# Antibody Fv variants against a zinc finger CHC2-type domain-containing protein

The target is a zinc finger CHC2-type domain-containing protein from Pseudomonadota.

Target sequence: MRYVSSSSGVIKPVCAFRRDRLPLPTKYYQEQGLVLKGGGEWKSAVCPFHDDSTPSLRVKTETGAFRCMVCSAHGGDVLAFHMQRYNLPFVAAARALGAWGLPK

Starting Fv, numbered sequentially along each chain: VH: QVQLVQSGAEVKKPGASVKVSCKASGYNFTNYVMHWVRQAPGQGLEWMGYINFLNGYTKYNEKFKGKATMTSDTSASTAYMELSSLRSDDTAVYYCARERPNRRNALAYWGQGTTVTVSS VL: DIVMTQSPSTLSASVGDRVTITCKASQSIYKLLAWYQQKPGKAPKLLISDANKLQSGVPSRFSGSGSGTEFTLTISSLQPDDFATYFCQQGLIPPLTFGQGTKLEIK

Predicted starting complex, target first:
Amino acid sequence: MRYVSSSSGVIKPVCAFRRDRLPLPTKYYQEQGLVLKGGGEWKSAVCPFHDDSTPSLRVKTETGAFRCMVCSAHGGDVLAFHMQRYNLPFVAAARALGAWGLPK
Amino acid sequence: QVQLVQSGAEVKKPGASVKVSCKASGYNFTNYVMHWVRQAPGQGLEWMGYINFLNGYTKYNEKFKGKATMTSDTSASTAYMELSSLRSDDTAVYYCARERPNRRNALAYWGQGTTVTVSS
Amino acid sequence: DIVMTQSPSTLSASVGDRVTITCKASQSIYKLLAWYQQKPGKAPKLLISDANKLQSGVPSRFSGSGSGTEFTLTISSLQPDDFATYFCQQGLIPPLTFGQGTKLEIK
């Protein structure tokens, strides 16, 4: 675990990204209001990254990976999705997902 | 053309319940969640929650948990919101609404509203 | 819950005026801010999403700006059709929350 000293002499732990604390992909996408369709490994939804009503987004619920077949928005996990949907910096998105904290 | 058409006005006595409907047309109903928003007379807008039609998942504003129950009938392209144990402060206009893709919880399509009046 | 505070509560203006309505969030919502117009007896109408993205069919005299905690809606030259109540709404964290509204009245 890493620590830094502050100007007051207090030792503070250094927070980092905790991938193991990312929410489960199915729960995350459901709470984002996405309507996932299909029974396969890749499910379909209306893409939140461009303005069309066709379910062009593909989501792998095991990993959270996503790709839009129309606008090419893509990422490997729910963190990447959250950053792109809400236009958030990495740390802000990690905090919003509960994945920013003390390393193991 | 996306349209959300709601059921007509209701007058109820305290303690009763009411079920408001919202029929969707012009899009595939199962591709989007349906939001519900209320507006008390002369007041602002309050988000009540949404329902996912494929699996029945609901997200409620905690304020309305136990008061509101959201359901749907996918074959009729219709969302429902039931209010139980009505009180006079449940008097409001109730709207269904749907977001556009890529608008990050911005509500682009609204029903005309259903007025629910609770009086003795 | 994220509290959205609008100012002013009521604004009197004349046709042709430039008006500005302000919305403040109790914490950063980045650019996840929508503006709505509502006329009496009617449902709200979405004007602007993502702080500054004008909805299709909304006149170009409407514009939005801001990020973080402070946002503005501007109408560059008021028309008679613009007298209504305006609401801001944050889209970052449920429960989605609205400002209390700004009533724009004819002077």

All structures and binding effects described here are computed predictions, not experimental findings.

## Light L32Y

With light L32Y in place, predicted binding falls. Light Leu32, in CDR-L1, rests against target Tyr86, whereas the variant cannot be placed reliably on the target. The larger ring may not fit beside that tyrosine. The starting design remains the current lead.

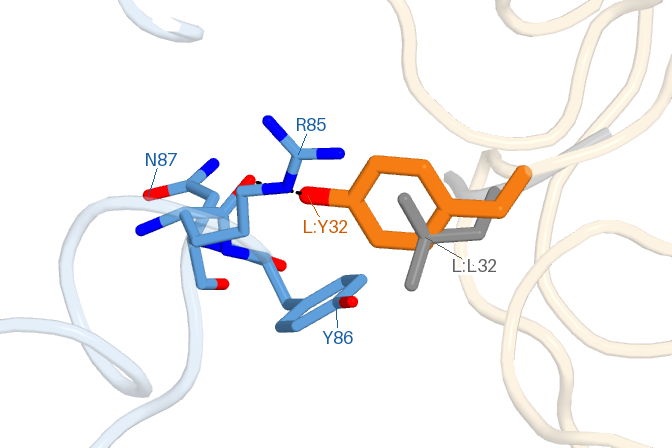
Light L32Y, with the old side chain in gray, the new one in orange, and target Arg85, Tyr86 and Asn87 in blue. In every panel, a dashed line is a polar contact in that particular model; the text goes by what most predictions agree on, which may be fewer bonds.

## Heavy N52K

Modelled binding deteriorates after heavy N52K, and the swap is dropped. Heavy Asn52, in CDR-H2, grazes target Leu34 and Val35. The variant has no dependable pose, but a long, charged lysine plausibly suits these hydrophobic neighbours poorly.

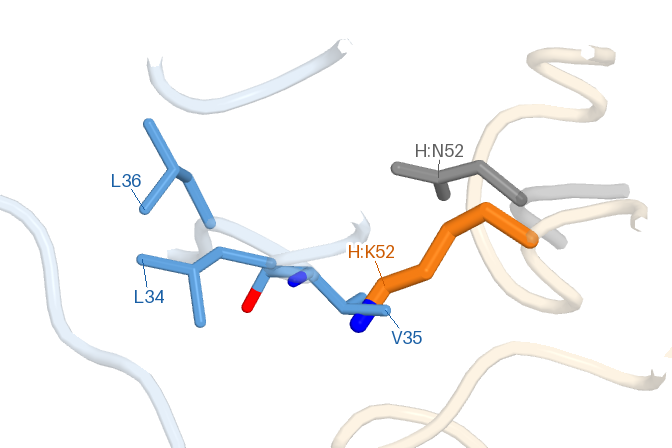
Heavy N52K, laid onto the earlier design's pose, with target Leu34, Val35 and Leu36.

## Heavy N28Y/T30Y

Our model suggests that heavy N28Y/T30Y has little effect on recognition of the target. In CDR-H1, heavy Thr30 hydrogen-bonds to target Lys37, which heavy Asn28 only brushes. The variant's pose is uncertain, so it is unclear whether either tyrosine makes up for that bond. The current lead is unchanged.

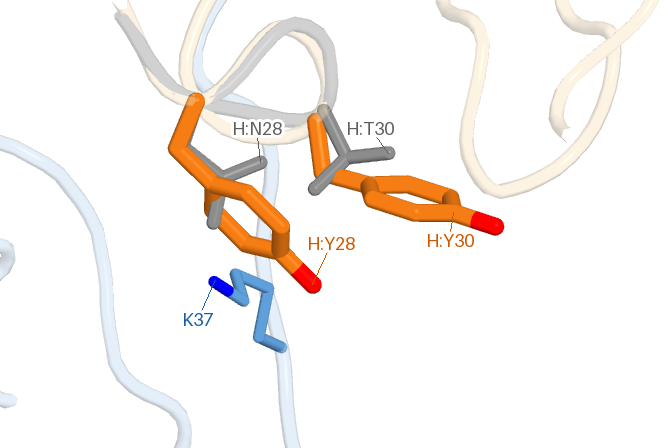
Heavy N28Y/T30Y beside target Lys37.

## Heavy L54I/N102T

For heavy L54I/N102T, the prediction is that binding improves. Heavy Ile54, in CDR-H2, lies against target Val35 and Lys37 as the leucine does. Heavy Thr102, in CDR-H3, keeps the asparagine's contacts with target His50 and Asp51.

The unchanged contacts do not explain the gain. Both new residues are beta-branched and could restrain their loops, but this variant cannot separate their effects. It becomes the current lead.

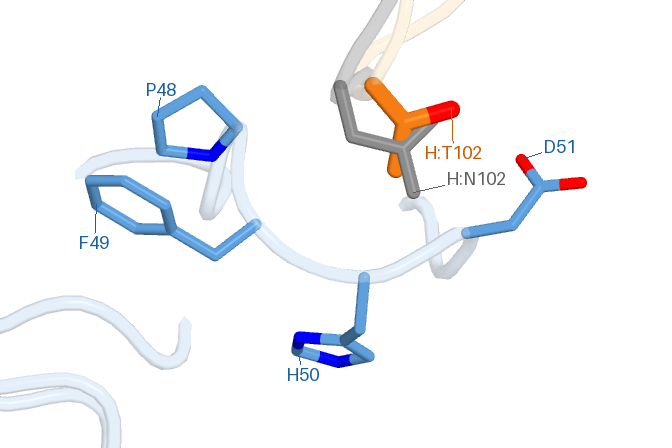
Heavy N102T with target Pro48, Phe49, His50 and Asp51.

## Heavy N28I

With heavy N28I in place, computed binding falls, so the asparagine stays. This CDR-H1 residue makes only marginal contact with target Lys37, and the isoleucine variant yields no trustworthy pose. So faint a contact does not account for the loss.

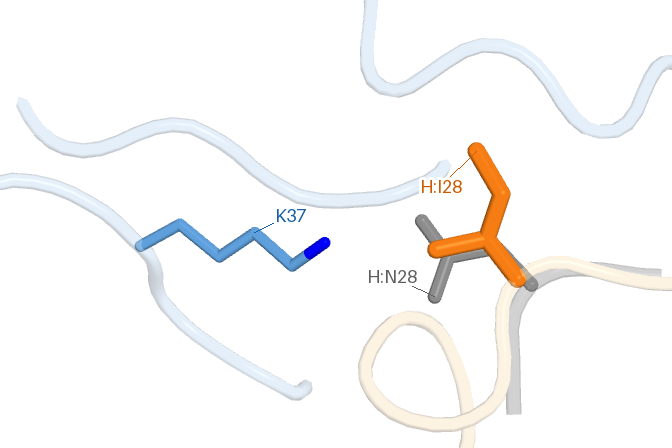
Heavy N28I beside target Lys37.

## Heavy P101H

Predicted binding remains comparable after heavy P101H. Heavy Pro101, in CDR-H3, skims target Val46 to Pro48 and His50 to Asp52. The histidine settles against target Asp51, and heavy Tyr57 gains contact with target Glu31. These contacts may offset the loss of proline's rigidity. The swap is not carried forward.

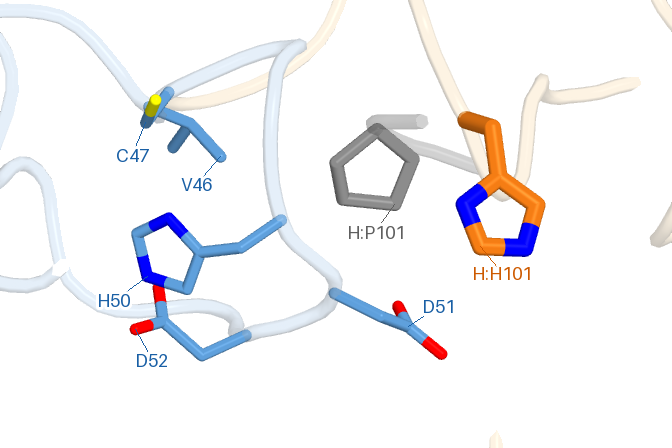
Heavy P101H with target Val46, Cys47, His50, Asp51 and Asp52.

## Light Y30T

Our model suggests that light Y30T severely hinders recognition of the target. Light Tyr30, in CDR-L1, covers a hydrophobic patch formed by target Leu88, Pro89 and Ala92. The variant's placement is uncertain, and threonine is probably too short to span that surface. The current lead keeps its tyrosine.

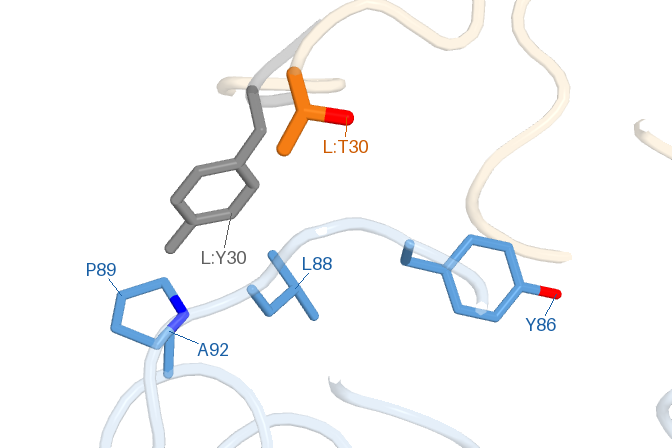
Light Y30T with target Tyr86, Leu88, Pro89 and Ala92.

## Heavy N31I/V33H

For heavy N31I/V33H, both in CDR-H1, predicted binding holds. In the current lead, heavy Asn31 hydrogen-bonds to target Lys37 and contacts target Val46, while heavy Val33 sits on target Gly33.

The variant adopts a different pose. Heavy Ile31 still meets target Val46 but trades the bond to target Lys37 for a backbone hydrogen bond to target Arg85, and heavy His33 lies against target Gln32. The two arrangements appear roughly equivalent, and neither swap is kept.

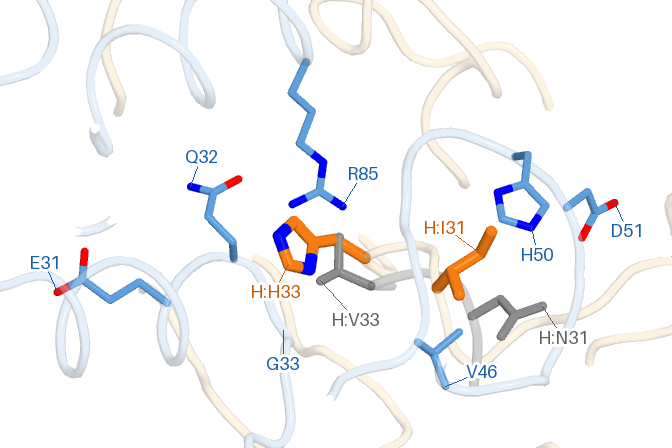
Heavy N31I/V33H, with the old binder laid onto the new pose, near target Gln32, Gly33, Val46 and Arg85.

## Light G91Y

With light G91Y in place, modelled binding falls. Light Gly91, in CDR-L3, only just reaches target Tyr86, and no reliable pose emerges for the variant. Tyrosine may crowd the loop or disfavor a backbone shape that glycine allows. The current lead stands.

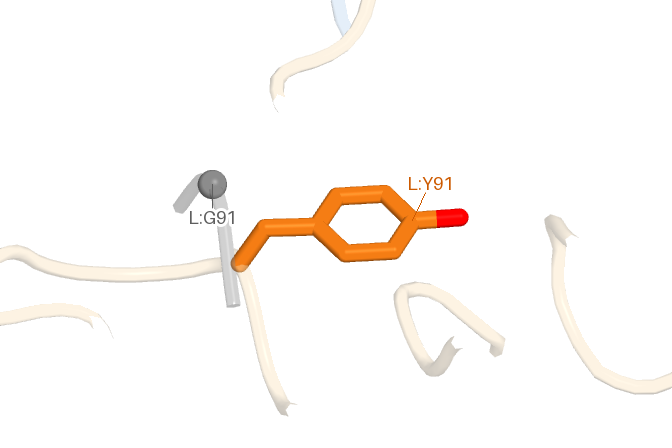
Light G91Y, with no target residue close enough to be drawn.

## Heavy R104G

Predicted binding improves greatly after heavy R104G. In the current lead, heavy Arg104 of CDR-H3 hydrogen-bonds to the backbone of target Gly33 and presses against target Leu34, Pro48 and Arg85, bringing two positive charges close together. Glycine makes no lasting target contact.

Relief of that repulsion probably outweighs the lost contacts, although extra room or backbone freedom could also contribute. A side chain can thus be well connected and still be unfavorable. This variant becomes the current lead.

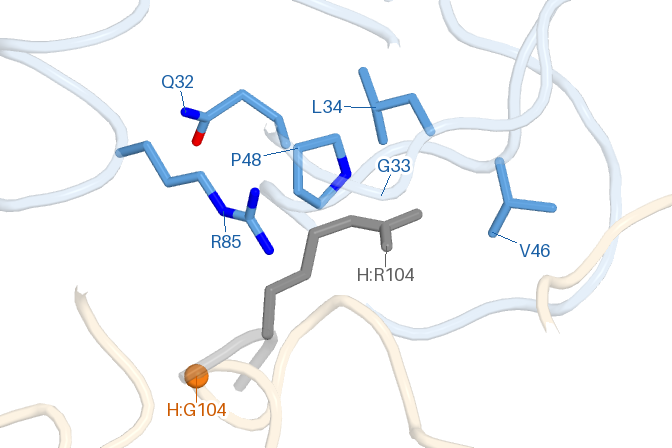
Heavy R104G with target Gly33, Leu34, Pro48 and Arg85.

## Heavy Y50W

Our model suggests that heavy Y50W leaves recognition about the same. Heavy Tyr50, in CDR-H2, hydrogen-bonds to the backbone of target Gln30. Tryptophan instead lies across target Glu31, Gln32 and Gly33, while heavy Arg103 gains a backbone hydrogen bond to target Arg85. The new contacts seem to balance the lost bond, and the tyrosine is retained.

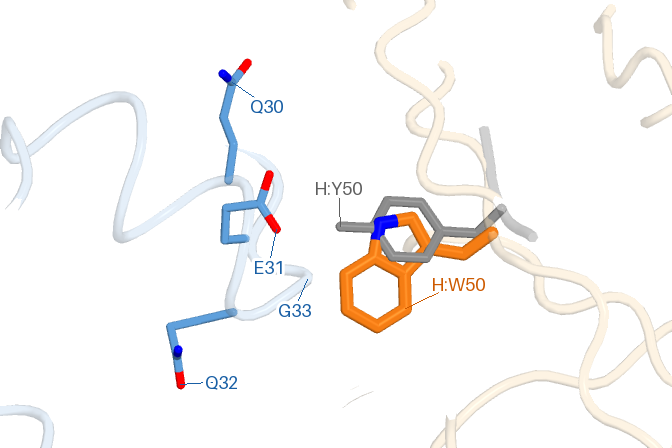
Heavy Y50W with target Gln30, Glu31, Gln32 and Gly33.

## Light P94K

For light P94K, the computed result is that binding improves. Light Pro94, in CDR-L3, has no persistent target contact, whereas lysine lightly touches target Glu31 and Gln32. Heavy Arg103 also gains a backbone hydrogen bond to target Arg85. A positive charge near the glutamate may help, as may that added bond. The variant becomes the current lead.

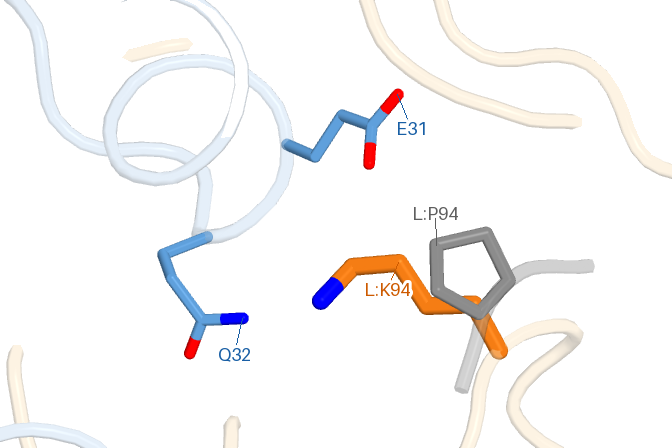
Light P94K beside target Glu31 and Gln32.

## Heavy F53P

With heavy F53P in place, predicted binding rises. Heavy Phe53, in CDR-H2, does not engage the target consistently, and proline merely grazes target Val35. Nearby, however, heavy Tyr50 gains a hydrogen bond to the backbone of target Gly33, and heavy Ile54 picks up contact with target Lys37. Proline may hold the loop in a shape that presents these neighbours better. The swap joins the current lead.

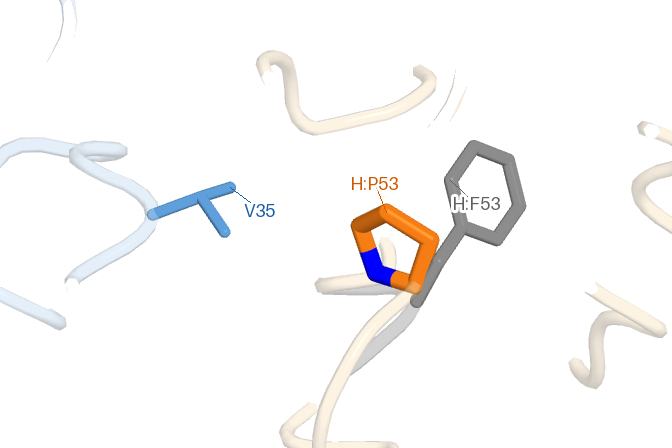
Heavy F53P beside target Val35.

## Heavy N28V

Modelled binding remains comparable after heavy N28V, which is not adopted. Like asparagine, valine only brushes target Lys37 from CDR-H1. The contacts do not explain why it is tolerated when the similar isoleucine, tried on an earlier lead, is not.

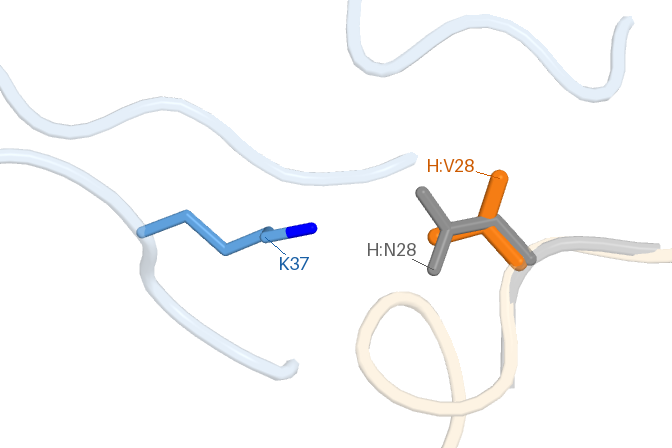
Heavy N28V beside target Lys37.

## Heavy I54L

Our model suggests that heavy I54L hardly affects recognition. Either isomer at this CDR-H2 position rests on target Val35 and Lys37. This points to heavy N102T as the likelier source of the earlier paired gain, although the surrounding design has since changed. Heavy Ile54 stays.

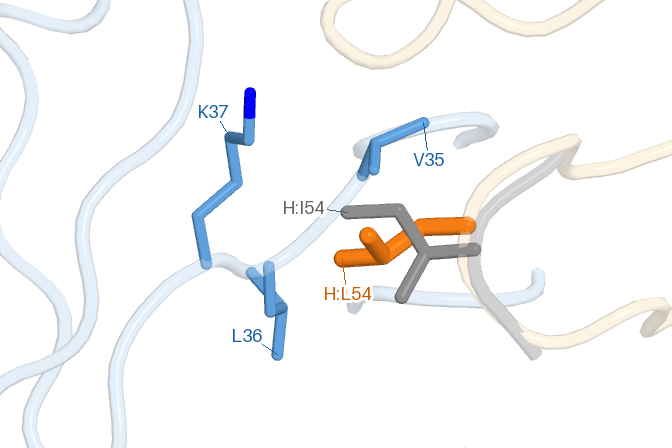
Heavy I54L with target Val35, Leu36 and Lys37.

## Heavy Y57R

For heavy Y57R, the prediction is that binding worsens. Heavy Tyr57, in CDR-H2, lies against target Gln30. Arginine hydrogen-bonds to that glutamine, but heavy Asn55 loses its own bond to it, and heavy Tyr50 loses its bond to the backbone of target Gly33. The new bond apparently comes at the expense of the surrounding network, and the swap is dropped.

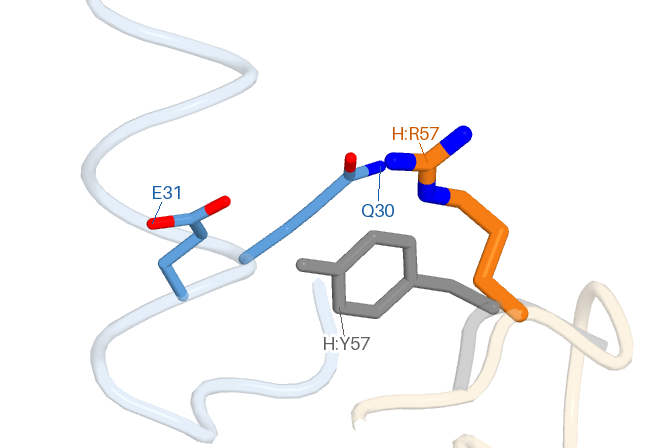
Heavy Y57R beside target Gln30 and Glu31.

## Heavy F53P/L54I/N102T/R104G with light P94K

The best design of the series combines these five swaps. Its predicted binding is far better than that of the starting Fv, and its interface is modelled with confidence.

Final sequence: VH: QVQLVQSGAEVKKPGASVKVSCKASGYNFTNYVMHWVRQAPGQGLEWMGYINPINGYTKYNEKFKGKATMTSDTSASTAYMELSSLRSDDTAVYYCARERPTRGNALAYWGQGTTVTVSS VL: DIVMTQSPSTLSASVGDRVTITCKASQSIYKLLAWYQQKPGKAPKLLISDANKLQSGVPSRFSGSGSGTEFTLTISSLQPDDFATYFCQQGLIKPLTFGQGTKLEIK

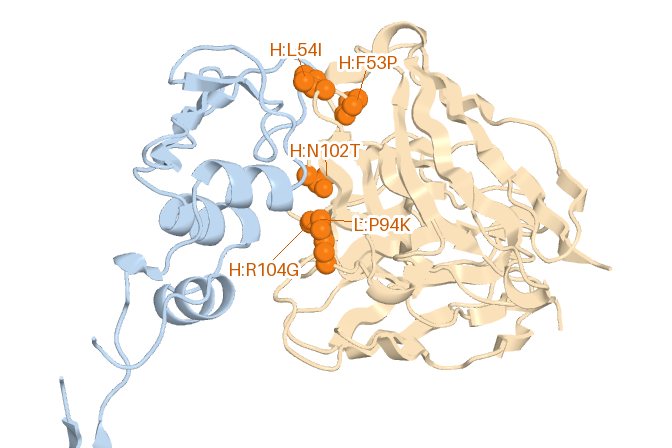
The final complex, with the target in pale blue, the binder in pale orange, and side chains that differ from the start as orange spheres.

## What the predictions favor

Around target Arg85, the predictions favor complementary charge and hydrogen bonds from CDR-H3. Heavy Glu99 forms a salt bridge with it, supported by heavy Asn105 and the backbones of heavy Thr102 and Arg103. Glycine is much preferred to arginine at heavy 104. Positive charge is better placed near acidic residues: heavy Arg100 pairs with target Asp51, and light Lys94 bonds to the backbone of target Glu31.

Along target Gln30 to Lys37, the favored surface mixes packing with neutral hydrogen bonds. It has aromatic rings at heavy 50 and 57, proline at heavy 53, and leucine or isoleucine at heavy 54. Small polar residues complete it, with heavy Thr30 and Asn31 bonding to target Lys37, and heavy Asn55 to target Gln30.

On the light chain, the predictions favor a ring at position 30 over target Leu88 and Pro89, while light Leu32 and Leu92 supply aliphatic contact with target Tyr86. They argue against shrinking light Tyr30, placing tyrosine at light 32 or 91, using isoleucine at heavy 28, or introducing long, positive side chains at heavy 52 or 57.